User: The target is a HEAT repeat domain-containing protein from Enterobacterales, with this sequence: MSTTAISRLVDLTRDTNNDVKTAAIYALGESGYKTTATISRLTDLTRDINNDVKIAAIKALGRILRPDTATH
The starting antibody Fv is: VH: QVQLVQSGAEVKKPGASVKVSCKASGYTSNTYLMNWMRQAPGQGLEWMGWIWVPLRVTKYADKFQGRVTFTLDTSISTAYMELSRLRSDDTAVYYCARADLPTLRGLQYWGQGTLVTVSS VL: DVVMTQSPLSLPVTLGQPASISCRSSQSLLDYEGDNFLHWYLQKPGQSPQLLIYKASNRASGVPDRFSGSGSGTDFTLKISRVEAEDVGVYYCMQTFSLLWTFGQGTKLEIK

Predicted structure:
């Protein structure tokens, strides 16, 4: 996924609509963009007052931090 | 003022394990990565991994995967590093250091180091 | 793994003169927000390392302004405008861009 696409997903995690935020968070978790900056952003989102957003952030962190069988 | 205070020096035999503690006092970010490094005599710094406080998610350098375990006791603000099946080339000073989230401004606070000597 | 390569590994310097240390990474350390996840540390003799520069160019609290960092992507430089006796020690760069962090080999700065 390109740096521009990642930047767009990160911006969407700031959307006021919780469904949009949640979708962006799941997409970040699946993006393959495994950086410390991504951990930082998802860490903030685990503190969201909305439970669906929190759960999405926790799951995305789990995906990012798990050893990736597809890493090359 | 954040301080990281580590447990004292240890002497171990090959095949044993060592558990080094790192107690944080003072300031708080609520979330941070506690990192562990080591430095063999006369050598450079080697990163061992981090543990995410308070979620306890860990990342270990490949070299140590399977031999190292990071744990936390959040009730006393203490992180632990346990290294098992010790060998003589594990003789080093072990450091804890923390990187605060979300800012990620490097390893701003370091412990004083713990010498672990492994000898027969 | 991201490989960090420092040069020189040994840096004898005359008091009051400038010093420069290079750090090169095997892949870009520049993130999607424009930050370089490269940090510099000084380990003075007998001490724990201390943070000097974070994210390539930002001085940590209490670090004298004679220390500056520059660079982006894969090539980074630490500069000391006028070396003082207290600057003796080993300088390390470190990347935190990937989930597995790595240090450079270190550069030993000595007064000649």
């Amino acid at each position: 996924m390109s740096t521009t696409a990642i930047s767009r997903l990160v911006d969407l995690t700031r959307d006021t609509n919780n469904d949009v935020k949640t979708a962006a968070i799941y997409a970040l978790g699946e993006s393959g963009y495994k950086t410390t900056a991504t951990i930082s952003r998802l860490t903030d989102l685990t503190r969201d007052i909305n439970n669906d957003v929190k759960i999405a952030a926790i799951k995305a962190l789990g995906r990012i931090l798990r050893p990736d069988t597809a890493t090359h | 003022q954040v301080q990281l205070v580590q447990s004292g020096a240890e002497v171990k035999k090959p095949g044993a394990s060592v558990k080094v503690s790192c107690k944080a006092s003072g300031y708080t970010s609520n979330t941070y990565l506690m990192n562990w490094m080591r430095q063999a005599p006369g050598q450079g710094l080697e990163w061992m991994g981090w543990i995410w406080v308070p979620l306890r998610v860990t990342k270990y350098a490949d070299k140590f995967q399977g031999r190292v375990t990071f744990t936390l006791d959040t009730s006393i603000s203490t992180a632990y590093m346990e290294l098992s099946r010790l060998r003589s080339d594990d003789t080093a000073v072990y450091y804890c250091a923390r990187a605060d989230l979300p800012t990620l401004r490097g390893l701003q606070y370091w412990g004083q180091g713990t010498l672990v000597t492994v000898s027969s | 793994d991201v490989v960090m390569t420092q040069s020189p590994l040994s840096l004898p310097v005359t008091l009051g003169q400038p010093a420069s240390i290079s750090c090169r990474s095997s892949q870009s350390l520049l993130d999607y927000e424009g930050d370089n996840f490269l940090h510099w540390y000084l380990q003075k003799p007998g001490q724990s390392p201390q943070l000097l520069i974070y994210k390539a160019s930002n001085r940590a609290s209490g670090v004298p302004d004679r220390f500056s960092g520059s660079g982006s992507g894969t090539d980074f430089t630490l500069k000391i405008s006028r070396v003082e006796a207290e600057d003796v020690g080993v300088y390390y760069c470190m990347q935190t861009f990937s989930l597995l962090w790595t240090f450079g080999q270190g550069t030993k700065l000595e007064i000649k």
Where do they meet?

Model: All structures and binding effects here come from computation, not measurement. Numbering runs sequentially along each chain, without an antibody scheme.

Heavy-chain Trp50, Trp52 and Val57 in CDR-H2 cover a hydrophobic patch formed by target Ile39, Leu61 and Leu65, while CDR-H3 lies along the helix bearing target Ser40 and Thr43. CDR-L3 meets target Lys34 and Thr35 and hydrogen-bonds to target Thr36. CDR-L1 reaches target Ile6, Arg14, Tyr33 and Ala37. Each variant is compared with the baseline, the best design so far.

User: Does heavy-chain Ala99Leu make the antibody a weaker binder?

Model: No, a stronger one in the prediction, and it enters the baseline. Neither side chain at this CDR-H3 position steadily touches the target. The backbone hydrogen bond to target Ser40 moves from heavy-chain Pro102 to heavy-chain Leu101, which leaves target Thr43, and heavy-chain Trp50 leaves target Leu65. The larger side chain may help indirectly by reshaping the loop.

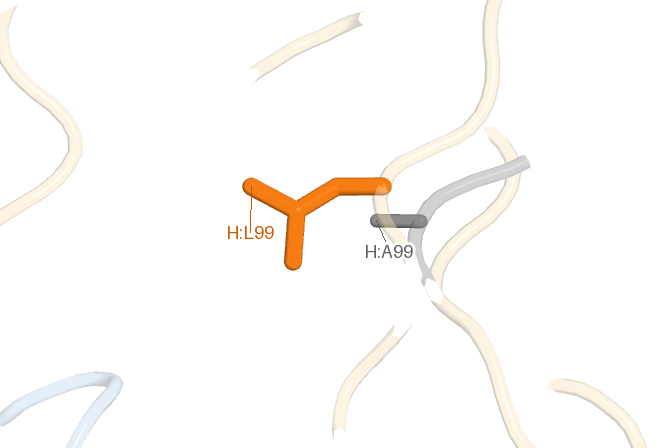
Heavy-chain Ala99Leu, with the old side chain gray and the new one orange; target residues, blue in close-ups, are too distant to appear. The close-ups each come from a single predicted structure, whose polar contacts are dashed; the discussion ignores those that don't recur across predictions.

User: Is the heavy-chain Val57Tyr + light-chain Leu99His variant a poorer binder than the baseline?

Model: Yes, it is predicted to be far poorer and is dropped. The valine rests on target Leu65, and the leucine against target Lys34, Thr35 and Ile39. The variant cannot be placed reliably, so its contacts are unknown. Added bulk or polarity may disturb the hydrophobic patch, but neither edit can be singled out.

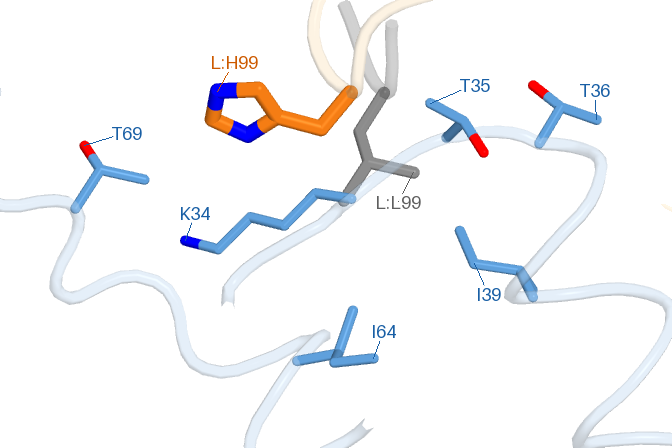
Light-chain Leu99His with target Lys34, Thr35, Thr36 and Ile39.

User: Is heavy-chain Leu101Ser harmful or helpful to the complex?

Model: Neither; it is modelled as roughly neutral, so leucine stays. Serine gives up packing against target Ile39 but keeps the backbone hydrogen bond to target Ser40, which needs no large side chain. New contacts, including heavy-chain Leu104 against target Thr36, may offset the loss.

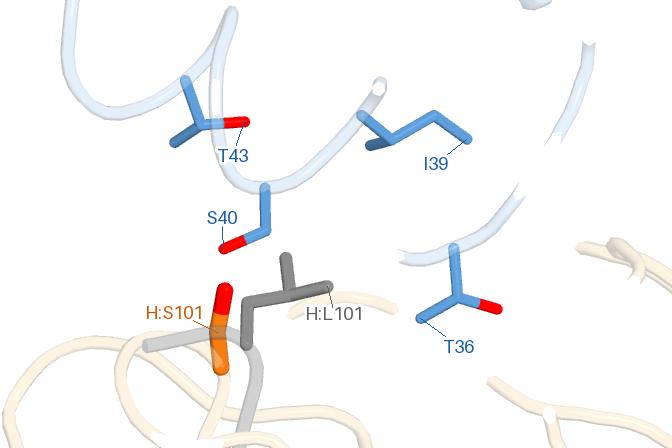
Heavy-chain Leu101Ser with target Thr36, Ile39, Ser40 and Thr43.

User: Is the light-chain Phe37Met variant a tighter or a looser binder?

Model: Neither; predicted affinity about matches the baseline, which stands. Phenylalanine touches target Ala37, whereas methionine finds no lasting partner. Heavy-chain Leu104 and light-chain Asp31 now contact that alanine, perhaps compensating for the missing ring.

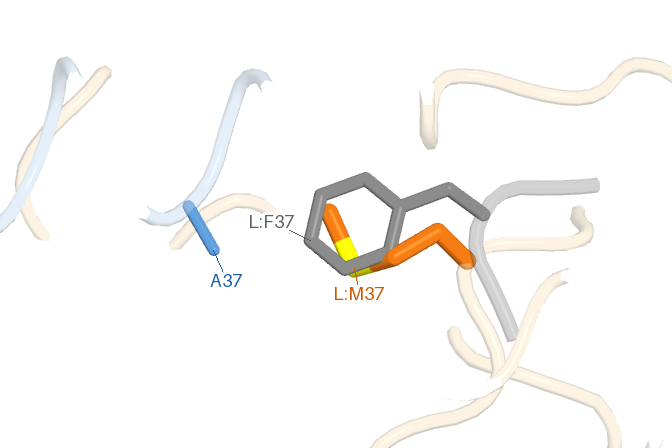
Light-chain Phe37Met beside target Ala37.

User: Does light-chain Ser98Thr weaken binding?

Model: No, computed binding is essentially unchanged, and serine stays. Both residues hydrogen-bond to target Thr36 through their backbone, and threonine's extra methyl group adds no contact.

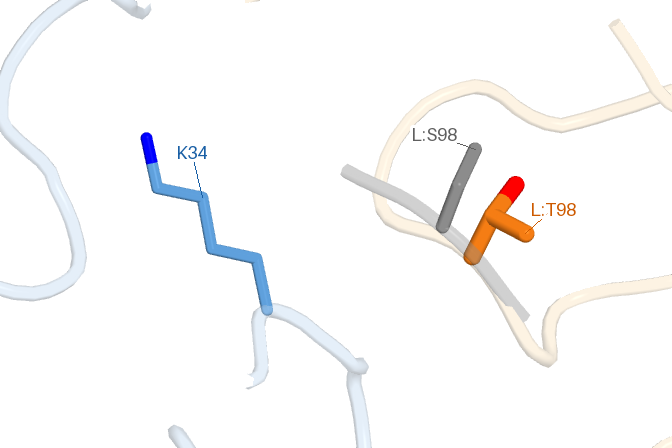
Light-chain Ser98Thr beside target Lys34.

User: Is the heavy-chain Lys59Tyr variant a poorer binder?

Model: No, it is predicted to be equivalent, and lysine is retained. Lysine donates a hydrogen bond to the backbone of target Leu65, while tyrosine only grazes target Lys34, Ile64 and Leu65. A new bond from light-chain Tyr32 to the backbone of target Thr38 may balance the exchange.

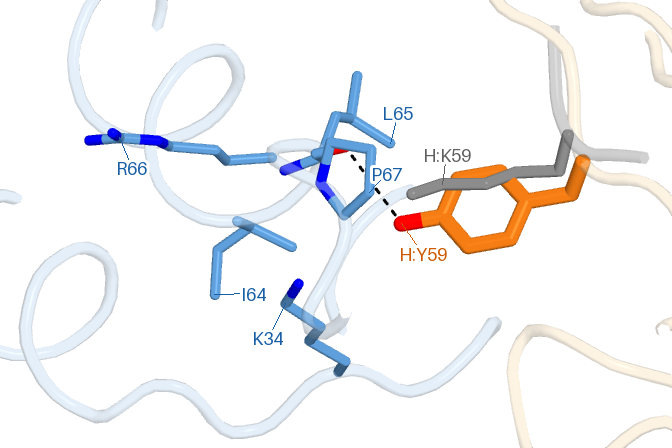
Heavy-chain Lys59Tyr with target Lys34, Ile64, Leu65, Arg66 and Pro67.

User: Is light-chain Thr96Ile + Phe97Trp harmful or helpful?

Model: Neither; the pair is computed to be about neutral and is not adopted. Both positions keep their backbone hydrogen bonds with target Thr36. Tryptophan preserves the packing against target Thr35 and extends to target Tyr33, without net benefit for the pair. This stretch of CDR-L3 seems to work partly through its main chain.

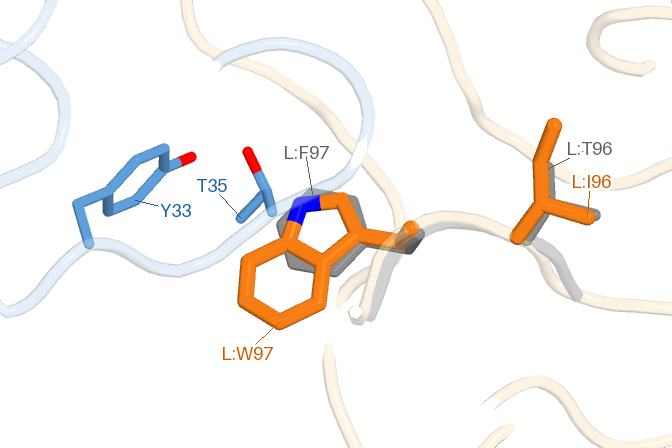
Light-chain Thr96Ile + Phe97Trp with target Tyr33 and Thr35.

User: Relative to the baseline, does light-chain Trp101Tyr bind more tightly or more loosely?

Model: More tightly, by the prediction, so it is carried forward. Tyrosine keeps the hydrogen bond that tryptophan makes to target Thr36, and heavy-chain Leu104 gains contact with the same threonine. The smaller ring may supply the polar group while letting neighbouring loops settle closer.

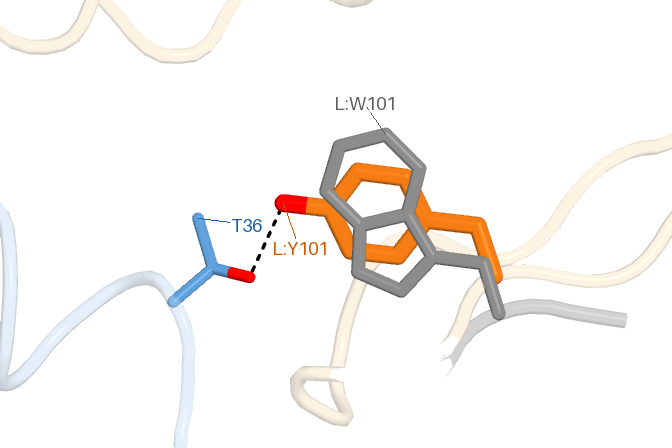
Light-chain Trp101Tyr beside target Thr36.

User: On this new baseline, does light-chain Ser98Thr make a weaker binder?

Model: No, predicted binding again holds level, and serine remains. The backbone bond to target Thr36 persists, so the nearby tyrosine apparently creates no use for the added methyl group.

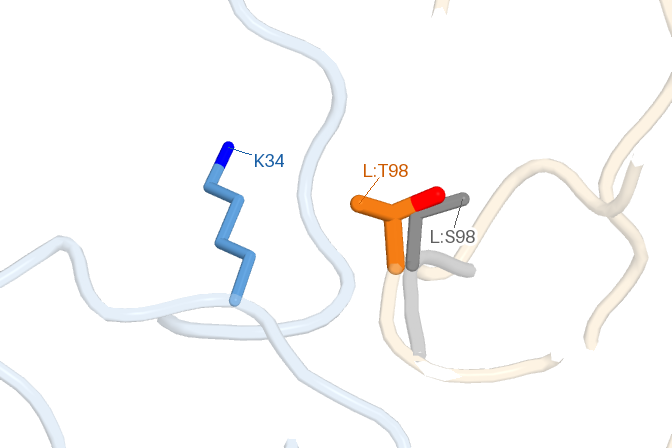
Light-chain Ser98Thr near target Lys34.

User: Is the heavy-chain Trp52Phe variant a poorer binder?

Model: No, it is predicted to be a far better binder and becomes the baseline. Both rings contact target Ile39, Thr43, Leu61 and Leu65. With phenylalanine, heavy-chain Leu55 also reaches target Leu61, although heavy-chain Leu104 leaves target Thr36. Since the ring's partners are the same, the likely gain is in fit: a compact, wholly nonpolar ring may sit better between these helices.

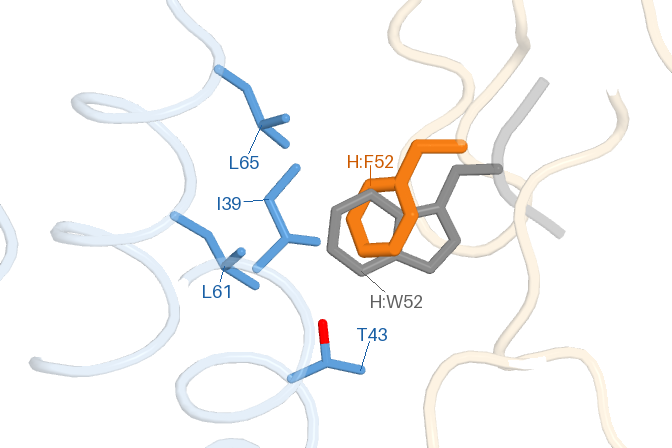
Heavy-chain Trp52Phe with target Ile39, Thr43, Leu61 and Leu65.

User: Does light-chain Asp31Tyr + Phe37Tyr harm or help the complex?

Model: It harms predicted binding and is set aside. Light-chain Tyr31 lies against target Tyr33 and Ala37, which aspartate only brushes, and light-chain Tyr37 keeps the contact with that alanine. Despite some further gains, three hydrophobic contacts disappear: heavy-chain Phe52 with target Leu61, heavy-chain Leu101 with target Ile39, and light-chain Tyr32 with target Ile6. Extra bulk in CDR-L1 may tilt the antibody.

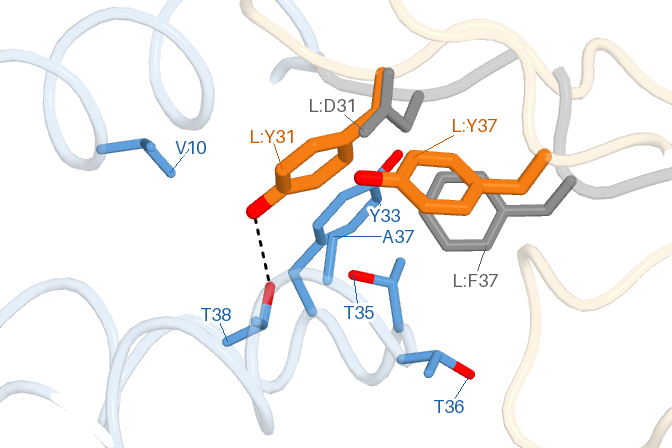
Light-chain Asp31Tyr + Phe37Tyr with target Val10, Tyr33, Thr36 and Ala37.

User: Is the heavy-chain Leu101Trp variant tighter or looser?

Model: Far looser, as modelled, so leucine stays. Tryptophan keeps leucine's packing against target Ile39 and Ser40 and adds target Thr43, but loses the backbone hydrogen bond to that serine. Heavy-chain Phe52 also parts from target Leu61. The neutral serine variant keeps that bond, suggesting that a large ring here pushes the loop out of position.

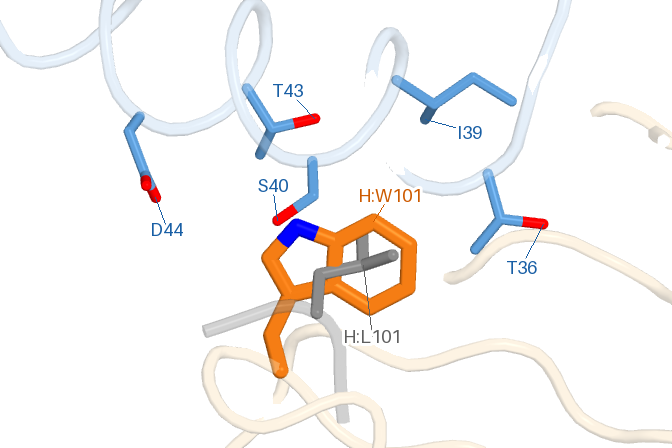
Heavy-chain Leu101Trp with target Ile39, Ser40, Thr43 and Asp44.

User: Does heavy-chain Trp50Leu + light-chain Phe97His weaken binding?

Model: Yes, predicted binding is much weaker, and neither edit is kept. Leucine loses tryptophan's contact with target Ile39. Histidine retains the backbone bond with target Thr36 but not the packing against target Thr35. Hydrogen bonds from heavy-chain Lys59 and light-chain Ser98 vanish too. Both original rings may support the interface, though their contributions cannot be separated.

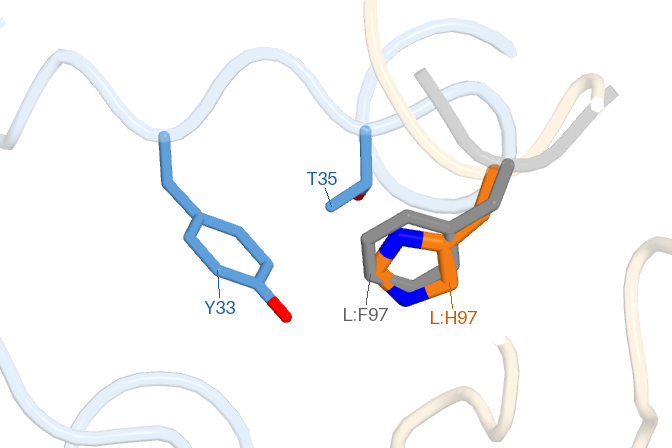
Light-chain Phe97His with target Tyr33 and Thr35.

User: Is the heavy-chain Phe52Asp variant a poorer binder than the baseline?

Model: Yes, poorer in the prediction, so phenylalanine remains. Of the ring's four partners, aspartate only skims target Ile39, and heavy-chain Leu55 loses target Leu61. A short, charged side chain probably leaves the patch uncovered and is costly to remove from water.

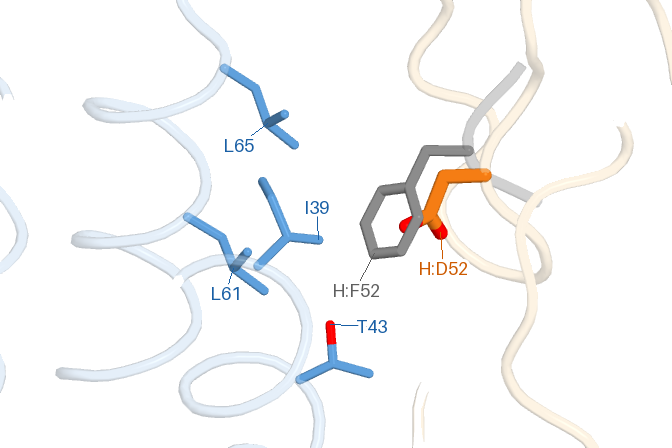
Heavy-chain Phe52Asp with target Ile39, Thr43, Leu61 and Leu65.

User: Is heavy-chain Lys59Leu harmful or helpful?

Model: Very harmful to computed binding, and lysine stays. Leucine cannot make lysine's hydrogen bond to the backbone of target Leu65 and gains nothing in exchange. Tyrosine also loses this bond yet is tolerated, so the bond alone does not explain the drop. The tyrosine variant's faint contacts and extra bond elsewhere may make the difference.

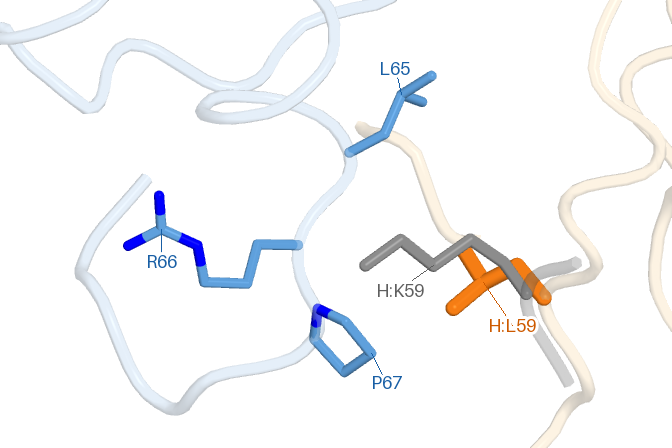
Heavy-chain Lys59Leu with target Leu65, Arg66 and Pro67.

User: Is heavy-chain Arg105Lys + light-chain Tyr32Val a tighter or a looser binder?

Model: Tighter, by the prediction, and both edits join the baseline. Neither residue at heavy-chain position 105 steadily contacts the target. Valine keeps tyrosine's contacts with target Ile6, Ser7 and Tyr33, gives up target Val10 and Ala37, and adds target Thr3 and a backbone hydrogen bond to target Tyr33. Light-chain Asp31 and Phe97 also engage that target tyrosine, while light-chain Glu33 picks up target Val10. The smaller residue may let CDR-L1 settle closer, but neither edit is tested alone.

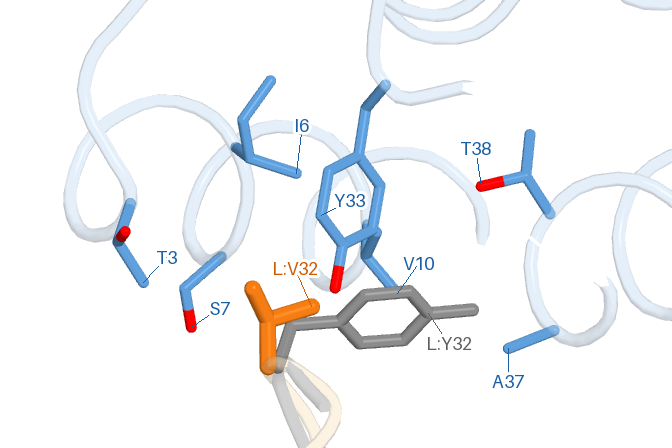
Light-chain Tyr32Val with target Thr3, Ile6, Ser7, Val10 and Tyr33.

User: Does heavy-chain Lys59Asp + light-chain Phe37Val make a weaker binder?

Model: Yes, a far weaker one as modelled, and the baseline stands. Aspartate loses the bond to the backbone of target Leu65, and valine loses the contact with target Ala37. Heavy-chain Trp50 and Phe52 both come away from target Ile39. A carboxylate cannot replace lysine as a hydrogen-bond donor, which may contribute, but the outcome belongs to the pair.

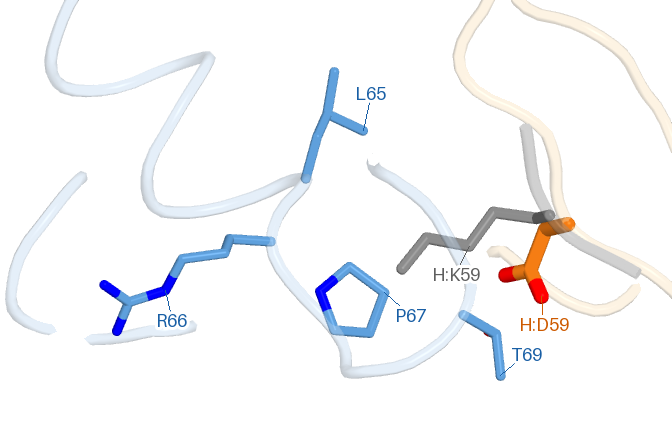
Heavy-chain Lys59Asp with target Leu65, Arg66, Pro67 and Thr69.

User: Which design is best overall?

Model: The one with heavy-chain Trp52Phe + Ala99Leu + Arg105Lys and light-chain Tyr32Val + Trp101Tyr. It is predicted to bind far better than the start, with a confidently modelled interface. Its sequence is: VH: QVQLVQSGAEVKKPGASVKVSCKASGYTSNTYLMNWMRQAPGQGLEWMGWIFVPLRVTKYADKFQGRVTFTLDTSISTAYMELSRLRSDDTAVYYCARLDLPTLKGLQYWGQGTLVTVSS VL: DVVMTQSPLSLPVTLGQPASISCRSSQSLLDVEGDNFLHWYLQKPGQSPQLLIYKASNRASGVPDRFSGSGSGTDFTLKISRVEAEDVGVYYCMQTFSLLYTFGQGTKLEIK

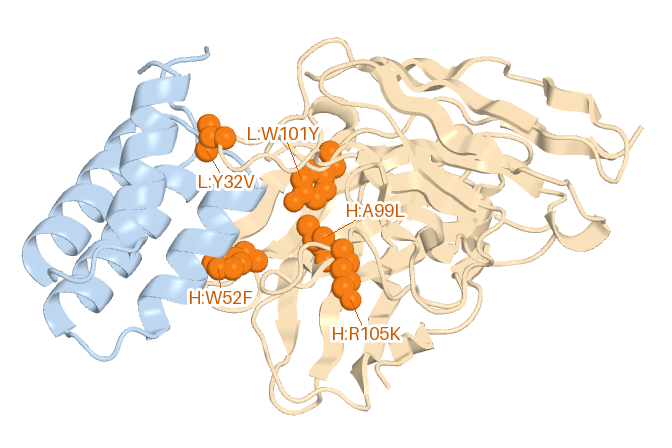
The final complex, with the target pale blue, the antibody pale orange and side chains that differ from the start as orange spheres.

User: What does this target want from a binder?

Model: The predictions favor well-fitted hydrophobic cover over target Ile39, Leu61 and Leu65, centred on heavy-chain Phe52 and surrounded by heavy-chain Trp50, Leu55 and Val57 and light-chain Leu99. At the edge, heavy-chain position 59 suits lysine and tolerates tyrosine.

Around target Thr36, they favor light-chain Tyr101 and intact backbone bonds from light-chain positions 96 to 98, with a large aromatic ring at 97. At target Ser40, heavy-chain position 101 can be leucine or serine, both preserving the backbone bond, while heavy-chain Leu99 appears to help indirectly. Near target Tyr33, they favor compact light-chain Val32, at least together with heavy-chain Lys105.

They disfavor aspartate at heavy-chain position 52, leucine at 59 and tryptophan at 101. Less certainly, because the edits are paired, they argue against crowding CDR-L1, shrinking heavy-chain Trp50, making heavy-chain position 59 acidic, or adding bulk and polarity around the hydrophobic patch.